# Substitutions in a minibinder against a winged helix protein

The target is a winged helix DNA-binding domain-containing protein from Enterobacterales.

Target sequence: MRLSAIQKDVMFVLVDLTERKKINNPIRAMKLLGMLNSIRVTPIAASNFRTSCHTLTKHGLLIGFRDNRSLQLSFTLSETGRRLASQIYKLRTGMEY

Starting binder sequence: QTIEEEVAETHKKLQKLMSGKYAKLFQAKLEGEAEEEEEDEVEEELRKLIDNFVMSLESLAEKYPSEKILELFEGYDLSEQVLEVIKNVLFN

The two are predicted to dock like this:
């Protein structure tokens, strides 16, 4: 499966949070978007971000969580997503976490 | 742009949920109807509209005090269930 640049960035940030920074709880979508925009030259439009995350979820690479009270969306990597994101992390940084 | 104009933009996104063809499905979701895991076009579109509204509201909360945002939404004719969602985004 081929991933877009936005999708690779999403997976990179999530695996960095989970494995390097040891943050294992789901990450709110708006917070994730903010983190992506801190590492990108051109900010991602929210609609493109939402579409990219939805596609990753449909492919089984992310797990989405919706808060029943606020309706806010959060994400984690699936097990399959973690393995692929680890490959992306190694390619970009030359390091394993 | 003023806070009033930006809140009005977010309110427009909310109106698509409250008074459009998805209004009954949105109301059911607010009431905690458990059901629906179906991946049809209607549920997919409802999900996109919810995300558009909620993320827009979160963006407002990053720029303006939550109390002022809520005051402006209270000036619209919104149900208590909808106001409760807004409060949960802004304060919890």
């Amino acid at each position: 499966m081929r991933l877009s640049a936005i999708q690779k960035d999403v997976m990179f940030v999530l695996v960095d949070l989970t494995e390097r920074k040891k943050i294992n709880n789901p990450i709110r979508a708006m917070k994730l978007l903010g983190m992506l925009n801190s590492i990108r030259v051109t900010p991602i439009a929210a609609s493109n971000f939402r579409t990219s995350c939805h596609t990753l979820t449909k492919h089984g690479l992310l797990i989405g969580f919706r808060d029943n009270r606020s309706l806010q969306l959060s994400f984690t990597l699936s097990e399959t997503g973690r393995r692929l994101a680890s490959q992306i992390y190694k390619l970009r940084t030359g390091m394993e976490y | 742009q003023t806070i009033e104009e930006e809140v009005a933009e977010t309110h427009k996104k909310l109106q698509k949920l409250m008074s459009g063809k998805y209004a009954k499905l949105f109301q059911a979701k607010l009431e905690g109807e458990a059901e629906e895991e179906e991946e049809d076009e209607v549920e997919e579109e409802l999900r996109k509209l919810i995300d558009n509204f909620v993320m827009s509201l979160e963006s407002l909360a990053e720029k303006y005090p939550s109390e002022k945002i809520l005051e402006l939404f209270e000036g619209y004719d919104l149900s208590e269930q909808v106001l409760e969602v807004i409060k949960n985004v802004l304060f919890n």

All structures and effects on binding described here are computational predictions, not measurements.

## Step 1: D51Y

The D51Y variant is predicted to be a far weaker binder than the starting design, which serves as the initial reference. D51, in helix 3 of the binder, forms a salt bridge with target R66. With tyrosine there, the binder cannot be placed reliably on the target. The lost charge, the bulk of the aromatic ring or both may be responsible, and D51 is retained.

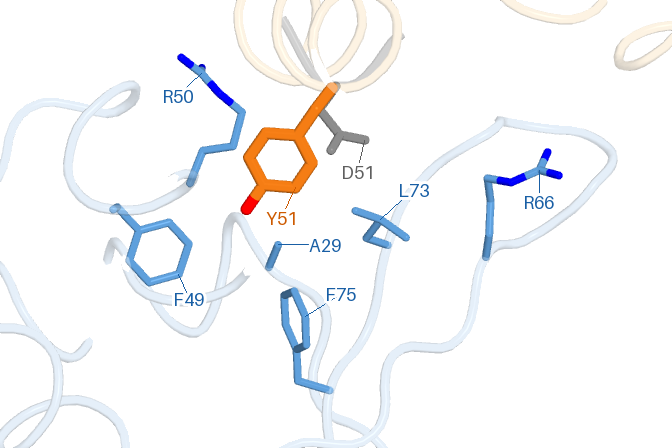
D51Y beside target residues including R50, R66 and L73, with the old side chain in gray, the new one in orange and the target's residues in blue. The close-ups each come from a single predicted structure, whose polar contacts are dashed; the text goes by what most predictions agree on, which may be fewer bonds.

## Step 2: E44W

In sum, the prediction for E44W is a neutral change. Binder E44, in helix 3, rests against target H54, hydrogen-bonds to it and forms a salt bridge with target K58. Tryptophan instead lies against target H54, T57 and K58, while binder N88 gains a hydrogen bond to the backbone of target R69. The new contacts may roughly offset the lost polar ones. The reference is unchanged.

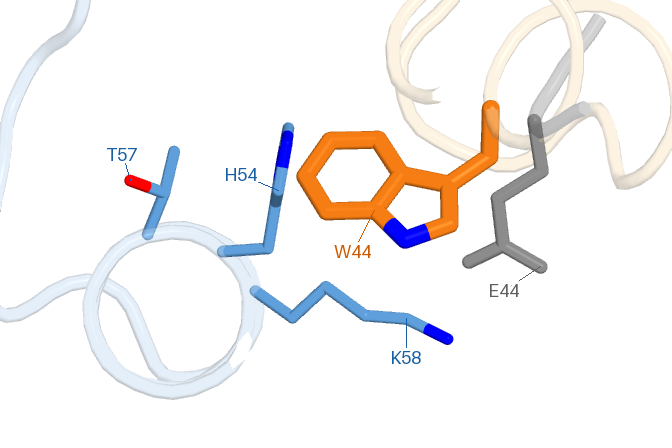
E44W with target H54, T57 and K58.

## Step 3: E62A

The computed binding outlook for E62A is likely neutral. Binder E62, in helix 3, only grazes target M30, and alanine makes no persistent contact with the target. Shortening so peripheral a side chain appears to cost little in this design. The substitution is not carried forward.

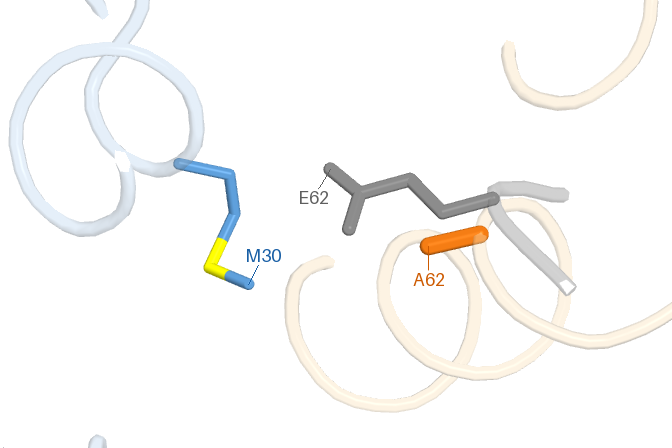
E62A with target M30.

## Step 4: I50L

With I50L present, the binder's hold on the target is expected to tighten. Isoleucine at this helix 3 position packs against target L71, whereas leucine reaches both L71 and R66 of the target. Elsewhere, binder E35 gains packing and a salt bridge with target R66, binder N88 gains a hydrogen bond to the backbone of target R69, and binder E44 loses its contacts with target H54.

Leucine is the same size as isoleucine but branches farther from the backbone, which may suit the aliphatic stretch of the target arginine. The I50L variant becomes the reference.

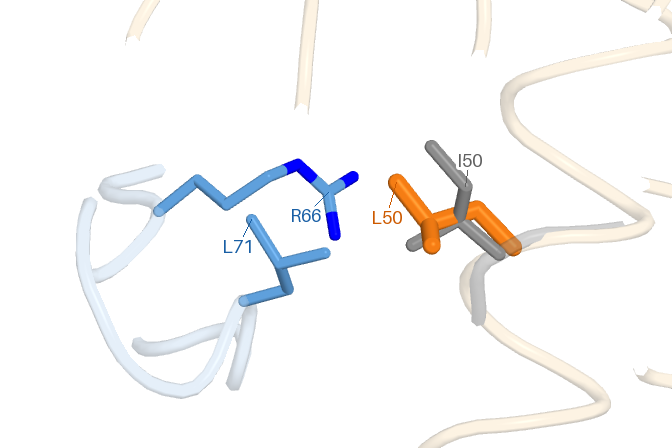
I50L with target R66 and L71.

## Step 5: E62Q

When E62Q is tried, modelled binding to the target drops sharply. Glutamine, like the glutamate it replaces, only brushes target M30, and the one other change is that binder E35 stops packing against target R66. These contacts do not explain so large a fall, particularly since alanine removes the same charge without penalty in the starting design. The reference keeps E62.

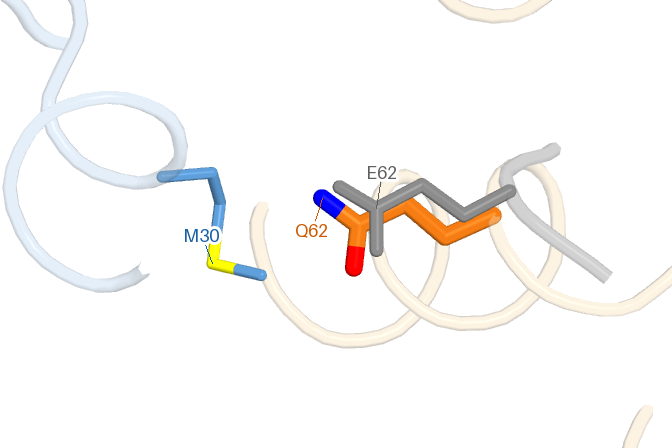
E62Q with target M30.

## Step 6: V85E

Carrying V85E, the binder is predicted to be severely impaired in binding relative to the reference. V85, in helix 5 of the binder, sits against target S70 and L71, and the variant has no well-defined bound arrangement. A carboxylate pressed against leucine would give up water without gaining a charged partner, which plausibly accounts for the loss. Valine stays.

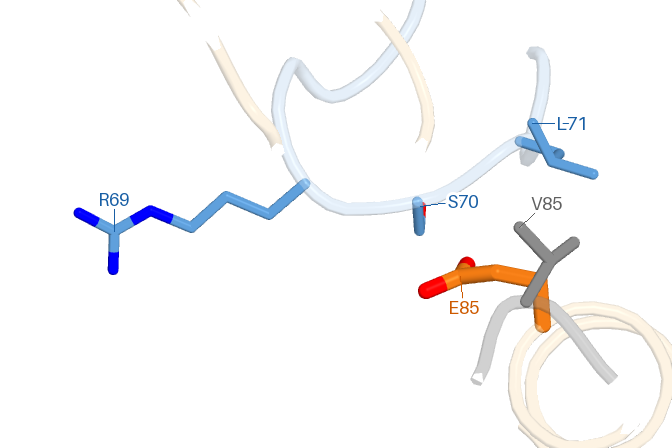
V85E with target R69, S70 and L71.

## Step 7: N52D

The N52D variant is computed to be a stronger binder than the reference. Binder N52, in helix 3, packs against target R50 and hydrogen-bonds to it, whereas aspartate forms a salt bridge with the same arginine. Asparagine and aspartate are nearly identical in shape, so the gain probably comes from placing a negative charge opposite the positive guanidinium group. The reference now carries I50L/N52D.

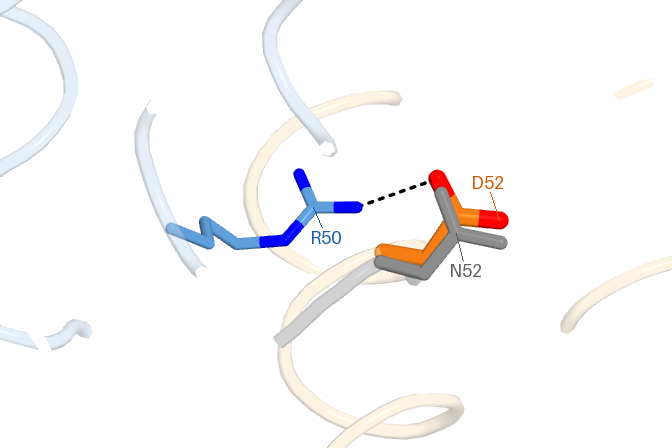
N52D with target R50.

## Step 8: M55Q

M55Q amounts to a large predicted setback. In the reference, M55 extends from helix 3 of the binder to lie against target A29, M30 and R50. The glutamine variant yields no dependable complex from which to read new contacts. Glutamine is similar in length, but its polar amide is probably a poor replacement for a flexible, nonpolar side chain in this patch. M55 is retained.

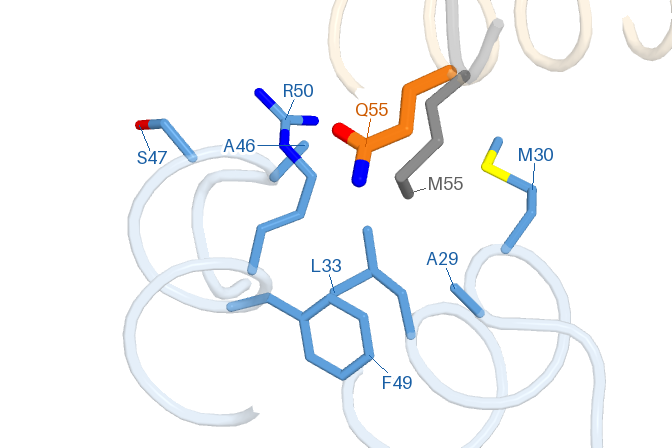
M55Q, superimposed on the earlier design's pose, with target residues including A29, M30, F49 and R50.

## Step 9: E62Q

In the I50L/N52D background, the predicted binding outlook for E62Q is likely neutral. Both side chains again make only glancing contact with target M30, and binder D51 gains packing against target R50. The contacts do not account for the contrast with step 5, which may reflect the changed background or variability in the prediction. The reference stands.

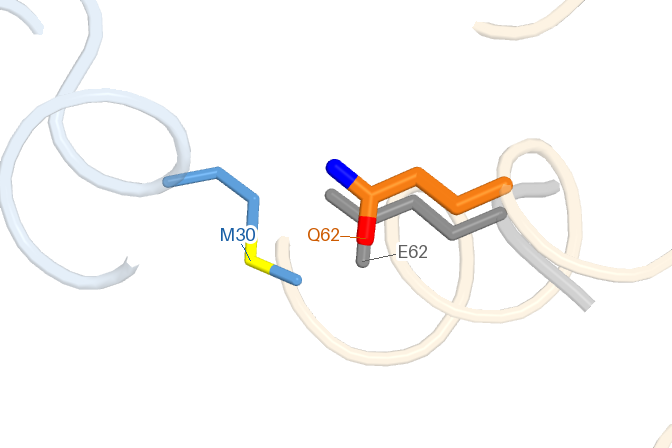
E62Q with target M30.

## Step 10: A34L

Once A34L is present, the binder's hold on the target is expected to loosen. Position 34 lies in a binder loop, where neither alanine nor leucine touches the target consistently. Its neighbor E35, however, loses both packing and a salt bridge with target R66. Binder E36 takes over the salt bridge, and the positive charge of binder K29 comes close to that arginine. The effect may therefore be indirect, through a shift of the loop. A34 is kept.

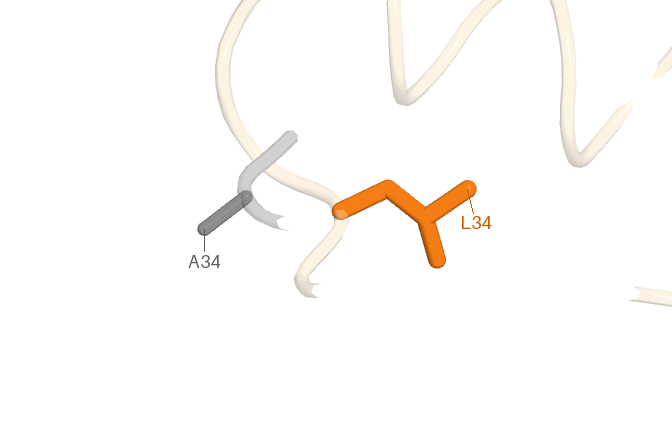
A34L, with no target residue near enough to be drawn.

## Step 11: E58T

On trying E58T, computed binding to the target falls steeply. Binder E58, in helix 3, lies against target M30 and Q72 and hydrogen-bonds to the latter. With threonine, the binder's position on the target becomes uncertain. This short, branched residue probably cannot reach the same partners, and it is also less favorable in a helix. The substitution is discarded.

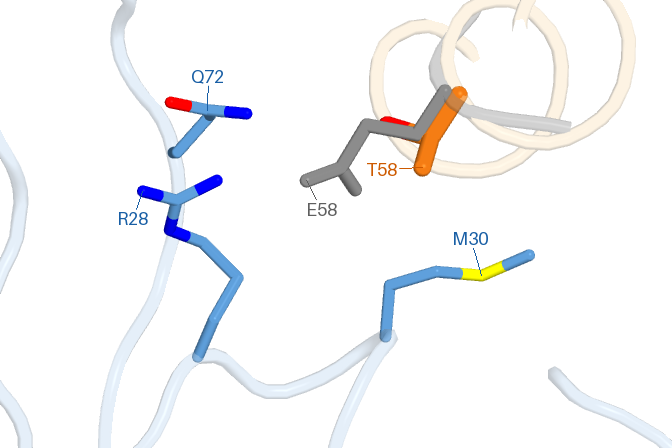
E58T, superimposed on the earlier design's pose, with target R28, M30 and Q72.

## Step 12: E58R

Bearing E58R, the binder is greatly impaired in predicted binding compared with the reference. Again no reliable complex emerges once the glutamate that engages target M30 and Q72 is replaced. Arginine has ample length, but it would put a positive charge near target R28, a salt-bridge partner of binder E58 in the starting design. Together with E58T, this suggests that the site favors both the reach and the negative charge of glutamate, which is retained.

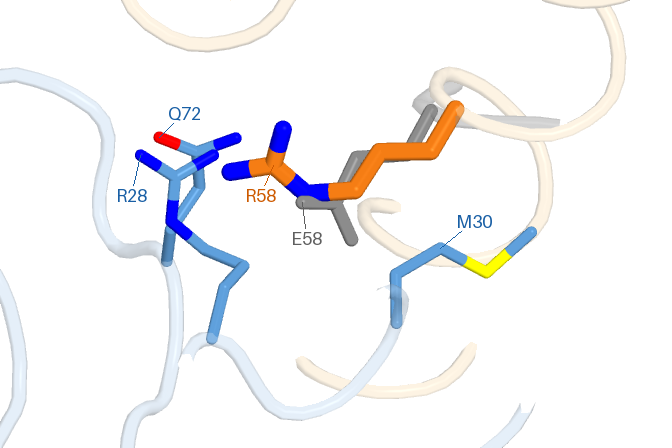
E58R, superimposed on the earlier design's pose, with target R28, M30 and Q72.

## Step 13: K48D

The K48D variant is predicted to bind more strongly than the reference. Binder K48, in helix 3, has no lasting contact with the target, whereas aspartate forms a salt bridge with target R50. Binder D51 also gains packing against that arginine, and binder E44 gains a salt bridge with target K58. Meanwhile, binder M55 loses contact with target A29, and binder K29 approaches the like charge of target R66.

The charge reversal probably helps by extending the acidic patch of binder D51 and D52 around target R50. The reference becomes K48D/I50L/N52D.

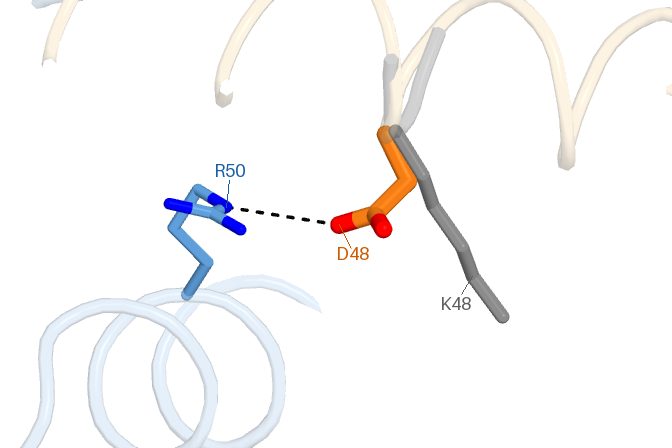
K48D with target R50.

## Step 14: N88Q

Overall, N88Q is computed to be a neutral change. Binder N88, in helix 5, rests on target R69 and S70 and hydrogen-bonds to the R69 backbone. The longer glutamine preserves the packing but loses the hydrogen bond, which suggests that this bond contributes little. The reference is unchanged.

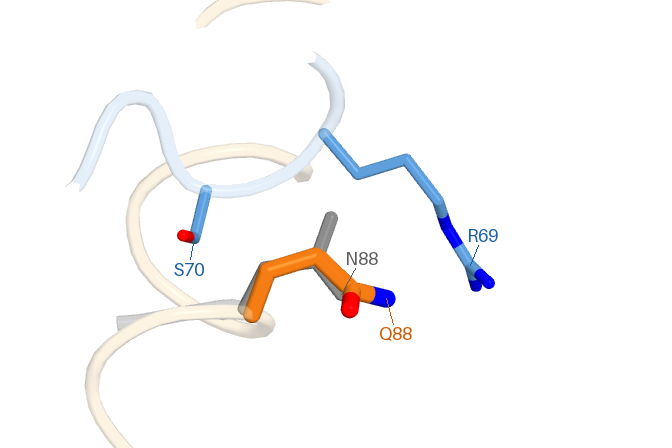
N88Q with target R69 and S70.

## Step 15: E35K

For E35K, the modelled binding outlook is likely neutral. Binder E35 reaches from its loop to pack against target R66 and form a salt bridge with it, while lysine makes no stable target contact. That salt bridge thus appears dispensable, perhaps because binder D51 already pairs with the same arginine. The result also cautions against attributing the A34L setback solely to the lost E35 contacts. E35K is not adopted.

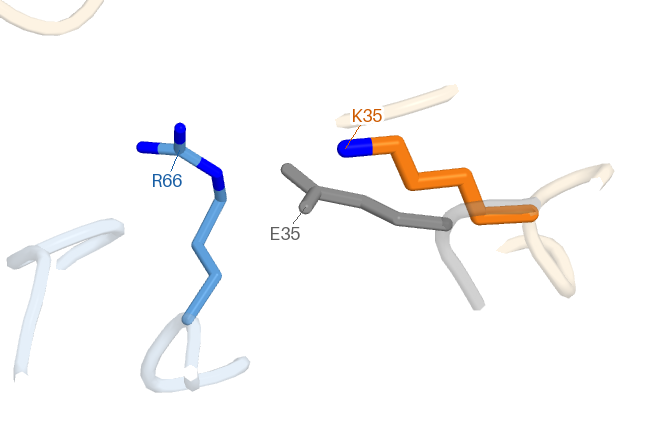
E35K with target R66.

## Step 16: E62M

With E62M in place, the binder's grip on the target is expected to stay about the same. Methionine, although nonpolar, only skims target M30, as glutamate does. Binder E58 loses its salt bridge with target R28 at no evident cost, so the value of E58 probably extends beyond that pairing. The reference keeps E62.

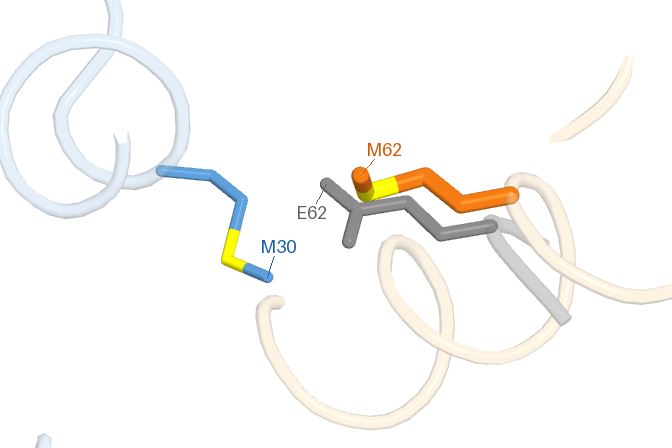
E62M with target M30.

## Step 17: R47K

When R47K is tried, modelled binding to the target holds steady. Binder R47, in helix 3, leans on target H54 and hydrogen-bonds to it. Lysine gives up these contacts and merely grazes target R66, and binder D51 no longer packs against target R50. The interaction with the target histidine therefore seems to be a minor one. The reference stands.

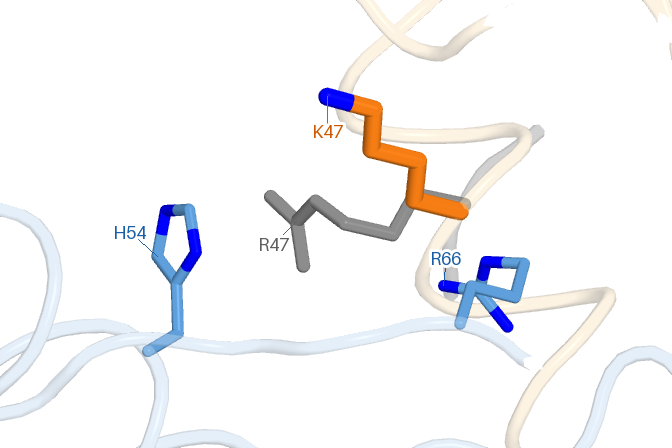
R47K with target H54 and R66.

## Step 18: S59M

Carrying S59M, the binder is essentially unchanged in predicted binding relative to the reference. Binder S59, in helix 3, scarcely reaches target M30, whereas methionine packs against it. The added contact brings no clear benefit, possibly because binder M55 and E58 already cover much of that side chain. Serine is retained.

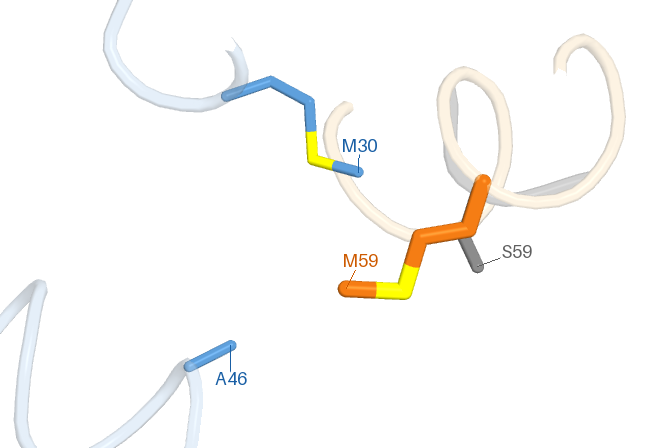
S59M with target M30 and A46.

## Step 19: N88G

The N88G variant is predicted to bind about as well as the reference. Glycine loses the asparagine's packing against target R69 and S70 and its hydrogen bond to the R69 backbone, leaving only faint contact with target R69, S70 and Q72. In agreement with N88Q, the asparagine appears dispensable. The substitution is not carried forward.

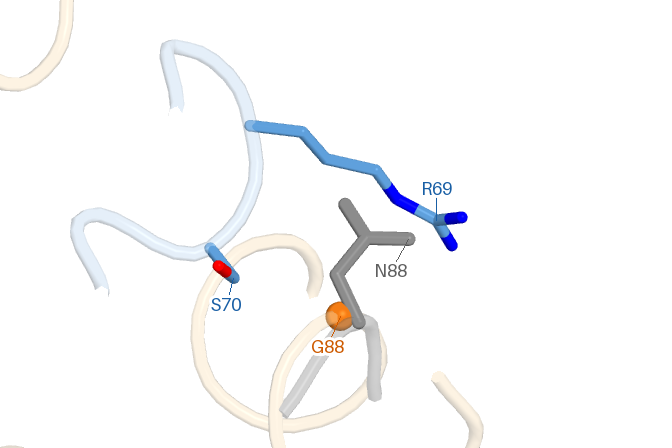
N88G with target R69 and S70.

## The K48D/I50L/N52D design

The best design overall carries K48D/I50L/N52D, all in helix 3. It is predicted to bind far better than the starting design, and its interface is modelled with confidence.

Final binder sequence: QTIEEEVAETHKKLQKLMSGKYAKLFQAKLEGEAEEEEEDEVEEELRDLLDDFVMSLESLAEKYPSEKILELFEGYDLSEQVLEVIKNVLFN

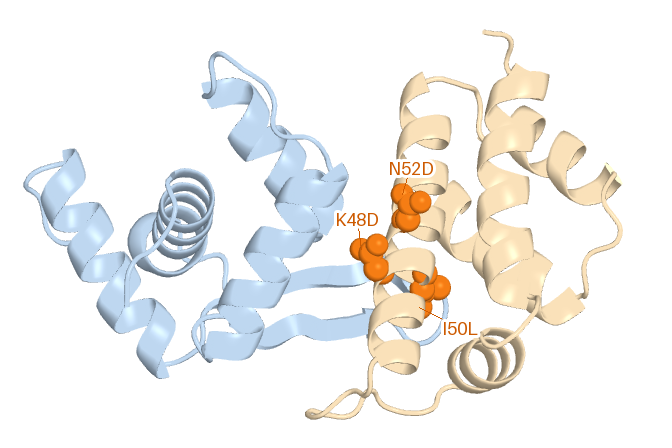
The whole final complex, with the target in pale blue, the binder in pale orange and the side chains that differ from the start as orange spheres.

## What the predictions favor against this target

The predictions favor an acidic face on binder helix 3 opposite the target's arginines. Aspartates at binder positions 48 and 52 pair with target R50, and each improves computed binding when introduced. Binder D51 pairs with target R66, while binder E58 engages target R28, M30 and Q72, apparently relying on both its length and its charge.

Beside these charges, the favored side chains are nonpolar: leucine at binder position 50 against target R66 and L71, methionine at 55 against target M30 and R50, and valine at 85 against target S70 and L71. Binder V54 and V89 also rest on the target loop from S70 to Q72, although no substitution tests them.

Binder positions 35, 44, 47, 59 and 88 tolerate the substitutions tried but gain nothing from them, so a visible contact need not be an important one. Position 62 likewise offers no gain, and glutamine there gives inconsistent results. The predictions argue against polar or charged replacements like M55Q and V85E, a bulky aromatic residue in place of binder D51, shortening binder E58 or reversing its charge, and leucine at binder loop position 34.